Engineer: The target is Glutaredoxin 2 (Modular protein) from Actinomycetes, possibly a single domain of it: MTVVTLLTQTSCSFCEQAKETLAQLSQEQEFETEEISLETEEGRALGERHGVLFAPGILVDGDFFSFGRLSERKLRRELQRRDDAPHDHRGTSWGWRRSSS

The starting binder is a nanobody, numbered sequentially along its chain: QVQLQESGGGLVQAGGSLRLSCTTSGFIFSDYILSWFRQAPGEEREFVGAIAGPDGSTDYADSVKGRFTISRDNAKNTFYLQMNSLKTEDTAVYYCAAYDDSDDDDPPHNQSFYWGQGTQVTVSS

This is the structural model for those sequences.
């Protein structure tokens, strides 16, 4: 089961928009959601690791997806791609990189 | 080519106000997340606030909430940071930035974050 992680903070309008996007997508695709606050030590560490410059951070199975905004179209495509792939990537859930430069 | 340039920095007394402008070119203004950051000497660059392209919603760092407001003028390709109730702790070089999170499918989620050159804001006591 694909897990979409939101790295959020309090009083975060963009975070609420991301949650609305996830709620809409849950009507058409199966995935779990997880919320980790950037105000905790764990959330702060994840945000730094993934280069999240401001909330929300969005991870898909631990891989960096985006920050600041969650595109419904991009996420739908990524979820469909993962559903079509063989489920043999258990060792790569933490094998992500920050954005290339 | 995407370009951003800040203006409006300067010296202001504590309690005062200042408005920064960021003039942009080379991209579709309404599709980007437009943001302000700042950096004081010897410190890491700090997020100040952002405005999302399509709906104009905003978010701010806790340290500036209620004092700073971001707005935009799509006709001028310019967005602003209105800074009120300034404190000496707000002294920094302020950078505008744009993040391309459009739905274009060029490399997914490895998007460039474009930076301005910075403008100095100094708040005296």
């Amino acid at each position: 089961m694909t897990v979409v992680t939101l790295l959020t903070q309090t009083s975060c309008s963009f975070c609420e928009q991301a949650k609305e996007t996830l709620a809409q997508l849950s009507q058409e695709q199966e995935f779990e959601t997880e919320e980790i606050s950037l105000e905790t030590e764990e959330g702060r560490a994840l945000g730094e690791r993934h280069g999240v410059l401001f909330a929300p951070g969005i991870l898909v199975d631990g891989d960096f997806f985006s920050f600041g905004r969650l595109s419904e179209r991009k996420l739908r495509r990524e979820l469909q791609r993962r559903d079509d792939a063989p489920h043999d990537h258990r060792g790569t859930s933490w094998g992500w990189r920050r954005s290339s430069s | 080519q995407v370009q951003l340039q800040e203006s409006g920095g300067g010296l202001v007394q504590a309690g005062g106000s200042l408005r920064l402008s960021c003039t942009t070119s080379g991209f579709i203004f309404s599709d980007y997340i437009l943001s302000w950051f700042r950096q004081a000497p010897g410190e890491e660059r700090e997020f100040v606030g952002a405005i999302a392209g399509p709906d104009g919603s905003t978010d701010y760092a806790d340290s500036v909430k209620g004092r700073f407001t971001i707005s935009r003028d799509n006709a001028k390709n310019t967005f602003y940071l209105q800074m009120n109730s300034l404190k000496t702790e707000d002294t920094a070089v302020y950078y505008c930035a744009a993040y391309d999170d459009s739905d274009d499918d060029d490399p997914p989620h490895n998007q460039s974050f474009y930076w301005g050159q910075g403008t100095q804001v100094t708040v005296s006591s």

Analyst: Nothing here is measured in a lab; structures and outcomes alike are computed predictions.

Engineer: Could H109->A with N110->A, in the binder's CDR3, cost it some of its grip on the target?

Analyst: No, the predicted grip stays about as before. Neither position holds a steady contact with the target, before or after, so trimming these side chains to methyl groups seems to remove little. The starting design remains the incumbent, our best so far.

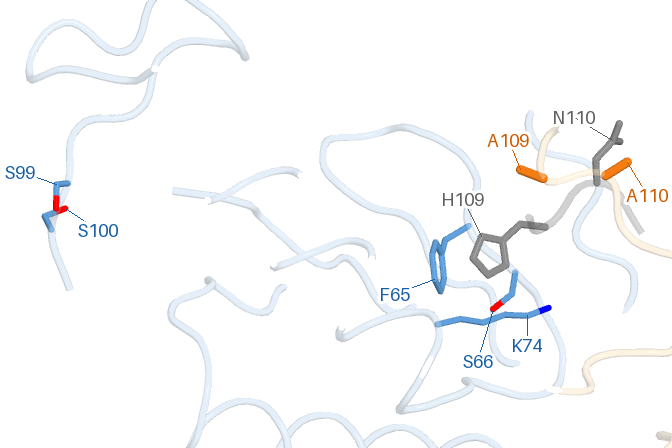
H109->A and N110->A with target F65, S66 and K74; old side chains are gray, new ones orange and target residues blue. Here and below, any dashes link polar atoms that lie close in one sampled model; some don't hold up in repeat predictions, and the text doesn't count them.

Engineer: Is the interaction likely to be reinforced by S102->Q with D104->T, also in CDR3?

Analyst: No, it is predicted to be left much as is. Binder S102 makes a backbone hydrogen bond to target K74, whereas glutamine only grazes target R69, R73 and K74. Position 104 brushes K74 either way. Neither swap is kept.

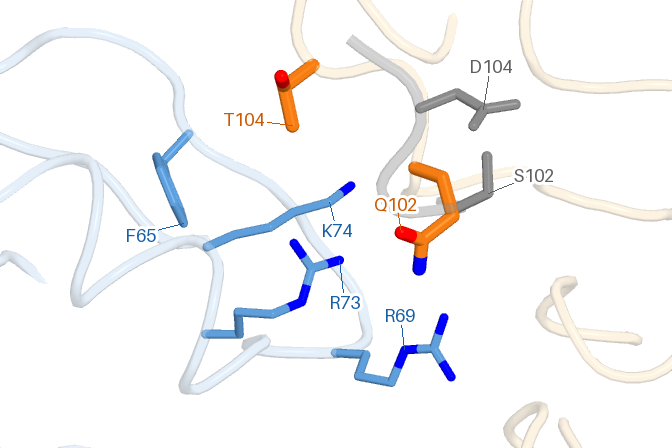
S102->Q and D104->T with target R69, R73 and K74, the old binder laid onto the new pose.

Engineer: True or false: N110->L alone would cost the binder some of its binding.

Analyst: False; predicted binding is retained at about the same level. Like asparagine, leucine finds no lasting partner on the target, so its hydrophobic side chain appears to have nothing to cover. The incumbent stays.

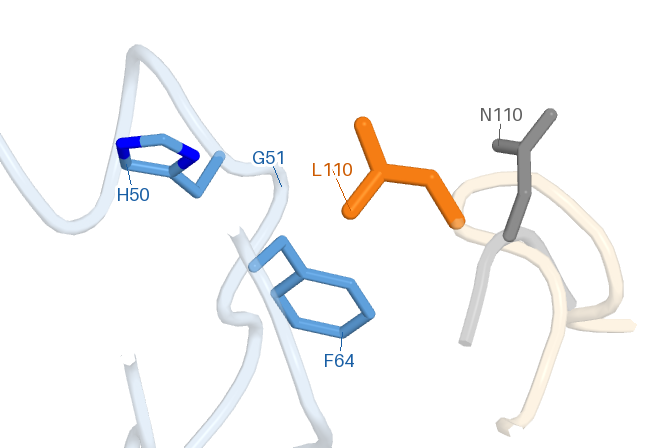
N110->L with target H50, G51 and F64, the old binder laid onto the new pose.

Engineer: Gain, loss or no change from S35->M in CDR1?

Analyst: A predicted loss. Serine only skims target F54. Methionine rests against that ring, but binder I33 loses its own contact with it. The longer side chain may crowd its neighbor, and the swap is dropped.

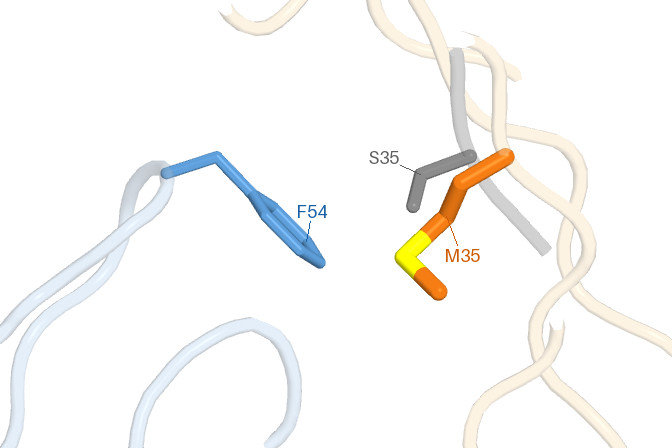
S35->M with target F54.

Engineer: Assume Y99->K is introduced at the start of CDR3. Is binding predicted to drop?

Analyst: No, it's predicted to rise. Both residues lie against target F67, lysine presumably using its hydrocarbon stem. Elsewhere, binder P108 gains contact with target F65, while binder D101 loses its salt bridge to target K74. A flexible side chain may let the loop settle better, though the contacts give no clear reason. This becomes the incumbent.

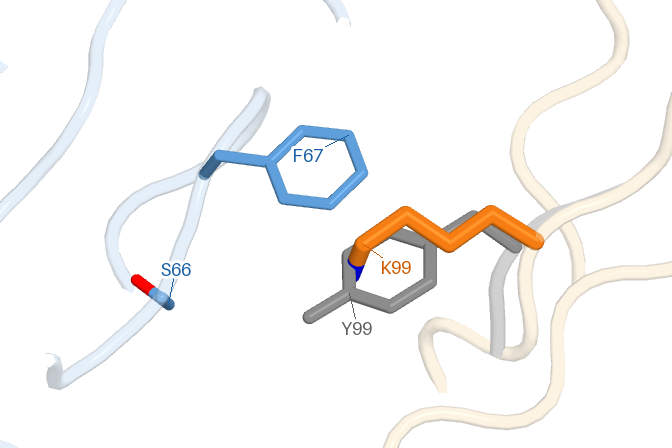
Y99->K with target S66 and F67.

Engineer: Could S35->K in CDR1, together with D106->E in CDR3, loosen the binder's grip?

Analyst: Yes, the predicted grip loosens sharply. In the incumbent, S35 lightly touches target F54, and D106 does the same with target R77. The variant cannot be placed reliably on the target. A long, charged residue beside F54 is a plausible cause, but the trial does not separate the swaps. Both are dropped.

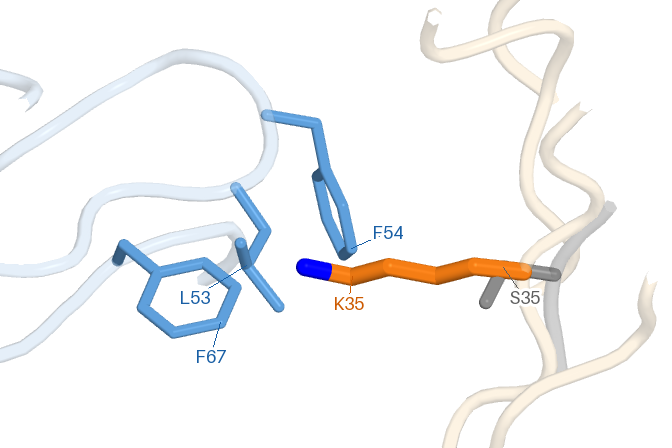
S35->K with target L53, F54 and F67, the variant laid onto the earlier design's pose.

Engineer: Is the interaction likely to be reinforced by S35->Q paired with D59->T in CDR2?

Analyst: No, it is predicted to be badly undermined. Binder D59 nestles against target C12, S13 and F14 and hydrogen-bonds to the backbone of the latter two. Threonine may fit that spot poorly, or glutamine may crowd target F54. No dependable pose emerges, and neither swap can be singled out. The incumbent stands.

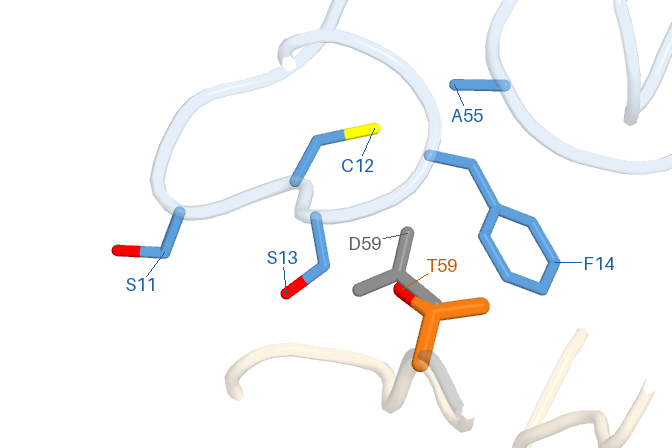
D59->T with target C12, S13 and F14, the variant laid onto the earlier design's pose.

Engineer: True or false: D101->N with D104->E, in CDR3, would cost some binding.

Analyst: True, some predicted binding is lost. Binder D101 holds target R69 through a salt bridge, a backbone hydrogen bond and close contact, whereas neutral asparagine hardly reaches it. Position 104 only grazes target R73 either way. The missing charge at 101 is the likelier cause, though it is not isolated. Neither swap carries forward.

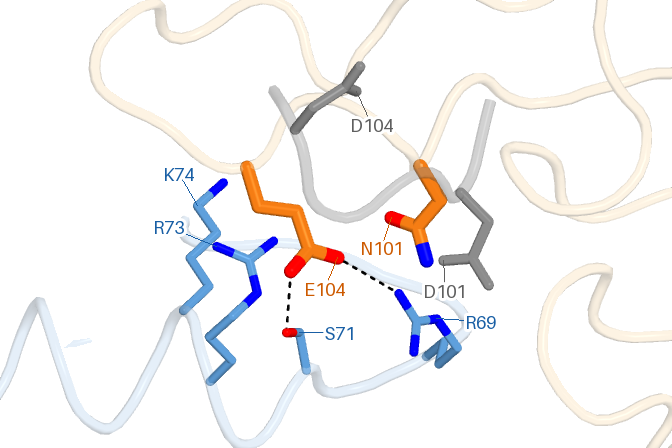
D101->N and D104->E with target R69, S71, R73 and K74.

Engineer: Gain, loss or no change from D59->L by itself?

Analyst: A large predicted loss, so D59 stays. Aspartate fits against target C12, S13 and F14 and bonds to the backbone there, while the leucine variant has no trustworthy placement. Its branched, nonpolar end may suit this tip of a helix poorly, but without a pose that is only an inference.

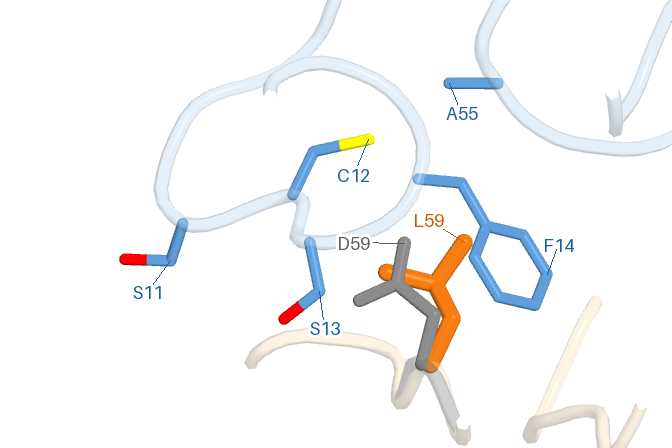
D59->L with target C12, S13 and F14, the variant laid onto the earlier design's pose.

Engineer: Assume I33->L is made in CDR1. Is binding predicted to drop?

Analyst: No, it's predicted to rise. Isoleucine contacts target F54, and leucine keeps that contact while also reaching target F14 and G68. The two are the same size, but leucine branches farther from the backbone, which seems to suit this aromatic patch. L33 joins K99 in the incumbent.

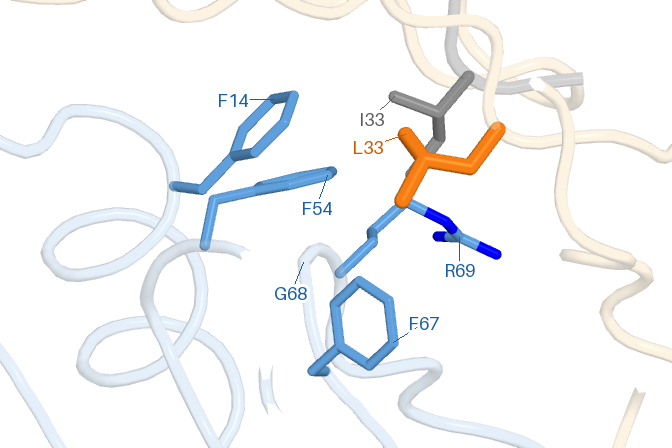
I33->L with target F14, F54 and G68.

Engineer: Could P107->R with F113->L, both in CDR3, cost the binder some grip?

Analyst: No, the predicted grip tightens greatly. Binder F113 leans on target L53, F54 and F67; leucine keeps L53 and F67. Proline at 107 has no steady contact, and arginine only brushes target K74.

Much of the change gathers around target R69. Binder L33 shifts onto it from target G68, and binder D55 and S57 gain a salt bridge and a hydrogen bond to it. Meanwhile, binder D101 loses its backbone bond to R69, and D103 its salt bridge. A smaller side chain or a freer loop may let the binder reseat, but neither swap can take the credit alone. Both enter the incumbent.

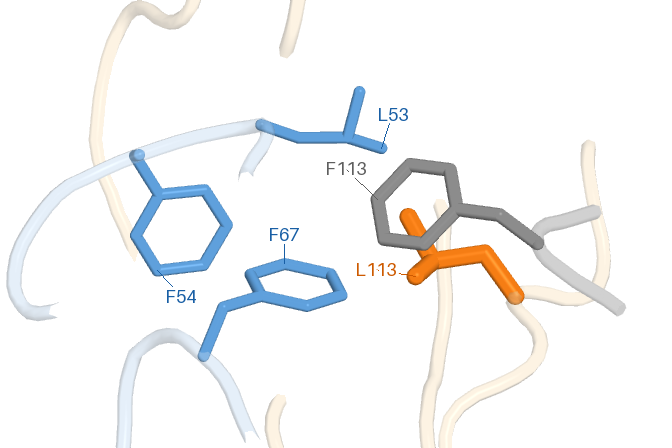
F113->L with target L53, F54 and F67.

Engineer: Is the interaction likely to be reinforced by H109->A with Q111->N in CDR3?

Analyst: No, the modelled interaction is left about as is. Binder H109 now touches target F65 and bonds to its backbone, which alanine cannot match. Binder Q111 lies along target F64 and S66 and bonds to the backbone of F67. Asparagine preserves this and adds a bond to the F65 backbone, perhaps compensating for the histidine. Contacts with target K74 also reshuffle. The incumbent is unchanged.

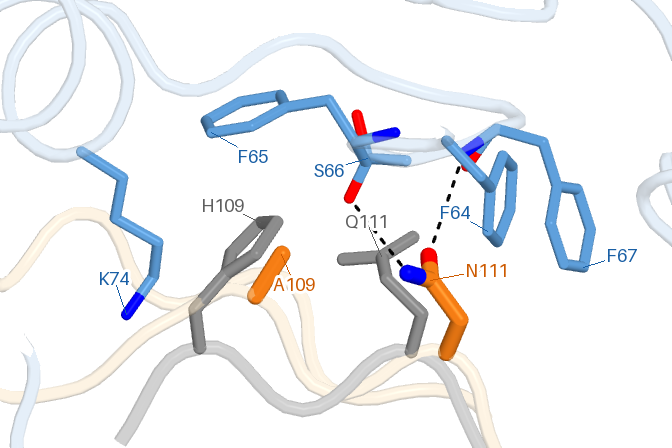
Q111->N and H109->A with target F64, F65, S66 and F67.

Engineer: True or false: Q111->M would cost the binder some of its binding.

Analyst: True, predicted binding falls. Methionine still meets target F64 but gives up S66 and the hydrogen bond to the F67 backbone. Binder H109 and D103 lose bonds to the target's backbone too, although binder W115 gains contact with target L53. This strand seems to need a polar partner, and Q111 stays.

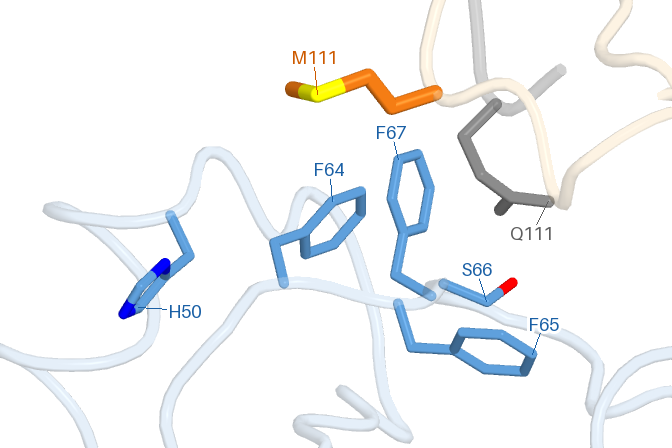
Q111->M with target F64, F65, S66 and F67.

Engineer: Gain, loss or no change from D103->L in CDR3?

Analyst: A computed loss. Aspartate hydrogen-bonds to target S71 and to the backbone of E72 and R73, where a helix begins. Exposed backbone NH groups at such sites favor a carboxylate. Leucine contacts target R69 and S71 but cannot cap the helix. New salt bridges from binder D104, D105 and D106 apparently fail to compensate, and the swap is dropped.

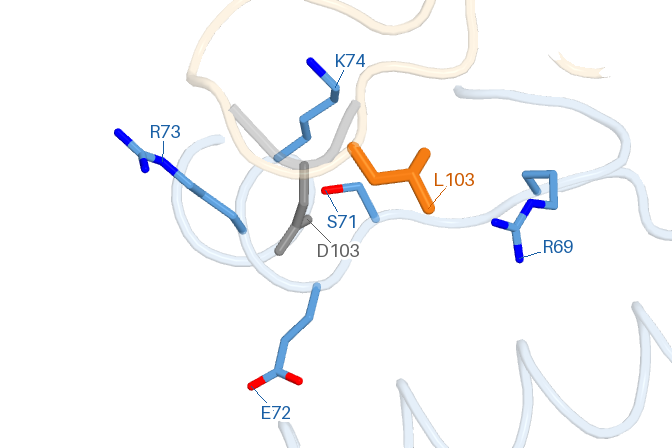
D103->L with target R69, S71, E72 and R73.

Engineer: Assume H109->Y and Q111->S are introduced together. Is binding predicted to drop?

Analyst: Yes, it's predicted to drop. Tyrosine spreads over target F65, S66 and K74, trading histidine's bond to the F65 backbone for one to the S71 backbone. Serine touches target F64 and F67 but lacks glutamine's bond to the F67 backbone. It may simply be too short, though either swap could be responsible. Neither is kept.

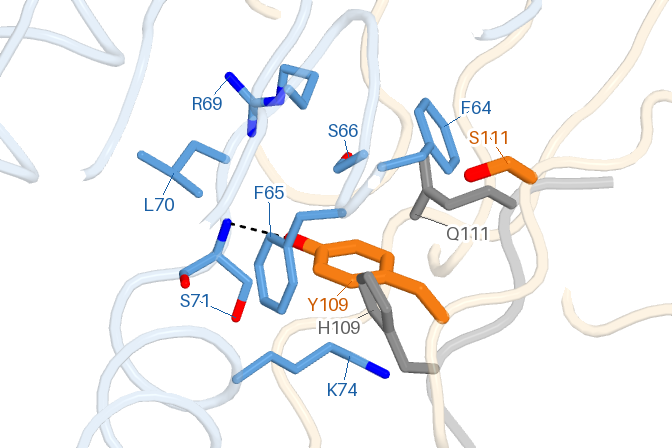
H109->Y and Q111->S with target F64, F65, S66, S71 and K74.

Engineer: Could D59->M in CDR2 cost the binder some of its grip?

Analyst: No, the predicted grip stays about as before. Methionine loses aspartate's bonds to the backbone of target S13 and F14 but still lies against C12 and F14. The backbone of binder T58 picks up a bond to S13, and binder D100 gains a salt bridge to target K74. An unbranched chain may adapt where leucine cannot, although the leucine trial uses an earlier incumbent. D59 is retained.

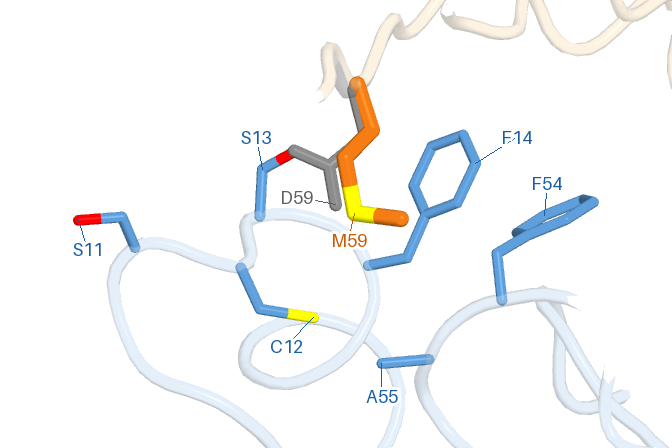
D59->M with target C12, S13 and F14.

Engineer: Is the interaction likely to be reinforced by D101->Y in CDR3?

Analyst: No, it is predicted to be severely undermined. Tyrosine hydrogen-bonds to target R69 and touches S71, but aspartate's salt bridge to R69 is gone. Binder L33 also leaves R69, and binder S102 and D103 lose bonds to target K74 and E72, respectively. Lost charge and added bulk probably both contribute. The incumbent holds.

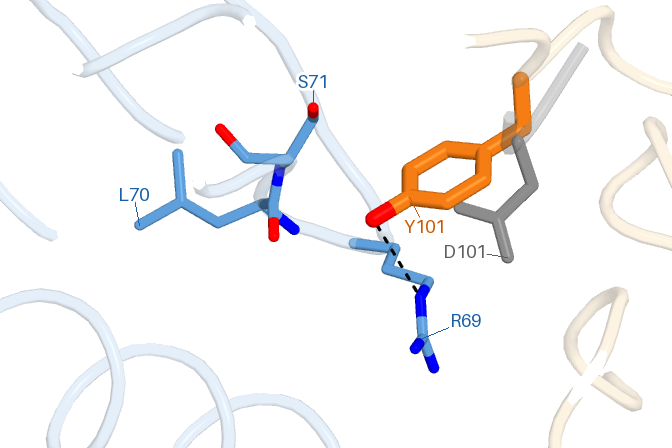
D101->Y with target R69, L70 and S71.

Engineer: True or false: Q111->P would cost some binding to the target.

Analyst: True, and the predicted loss is large. Proline keeps only the contact with target F64, losing S66 and the bond to the F67 backbone. Binder L33, A52 and D55 all let go of target R69, although D101 and D103 gain bonds to it. Besides lacking glutamine's amide, proline may bend CDR3 and shift the whole binder. The swap is dropped.

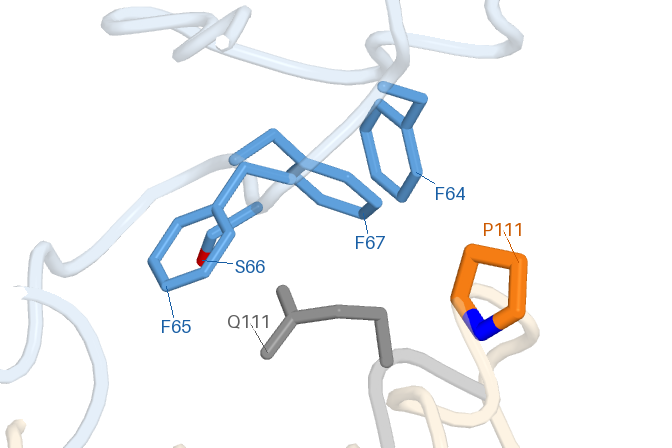
Q111->P with target F64, F65, S66 and F67.

Engineer: Assume S102->I and L113->P are made in CDR3. Is binding predicted to drop?

Analyst: Yes, a drop is predicted. Isoleucine only skims target K74, without serine's backbone bond, and proline keeps target L53 but loses F67. Binder D103 also comes away from target E72 and R73. Either swap might distort the loop, and neither is carried forward.

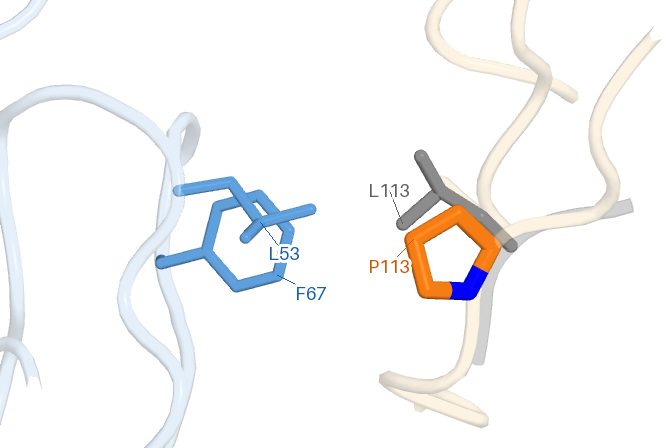
L113->P with target L53 and F67.

Engineer: Which design ranks best overall?

Analyst: The incumbent carrying I33->L, Y99->K, P107->R and F113->L. It is predicted to bind far better than the start, with a confidently modelled interface.

Its sequence is: QVQLQESGGGLVQAGGSLRLSCTTSGFIFSDYLLSWFRQAPGEEREFVGAIAGPDGSTDYADSVKGRFTISRDNAKNTFYLQMNSLKTEDTAVYYCAAKDDSDDDDRPHNQSLYWGQGTQVTVSS

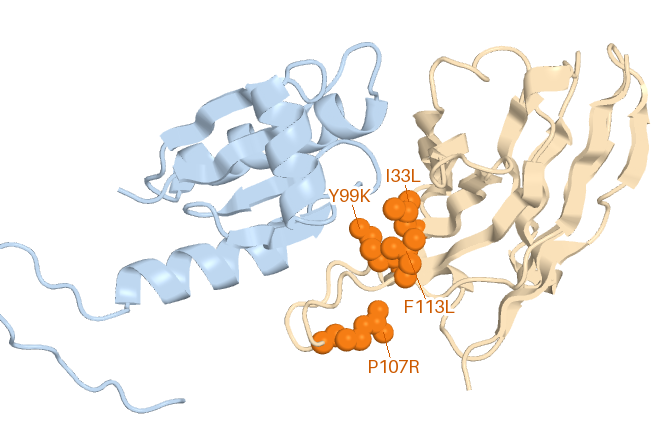
The whole final complex, with the target pale blue, the binder pale orange and the side chains that differ from the start as orange spheres.

Engineer: What does this target want from a binder?

Analyst: The predictions favor well-fitted hydrophobic cover for target F14, L53, F54 and F67, supplied by binder L33, F37, F47, A50 and L113. They prefer lysine to tyrosine at binder position 99, where it lies against target F67 and bonds to its backbone, and a small serine at 35.

They also favor acidic partners for the target's basic residues: binder D55 and D101 for target R69, and binder D105 for target R73. Exposed target backbone is best met by polar side chains. Binder D103 caps the helix at target E72 and R73, while H109 and an amide at 111 bond to the target strand at F65 and F67. Binder D59 meets the backbone of target S13 and F14, though methionine is tolerated there.

The predictions argue against long side chains at binder position 35, leucine at 59 or 103, removing the charge at 101, and methionine or proline at 111. Threonine at 59 and proline at 113 are suspect too, but appear only alongside other swaps.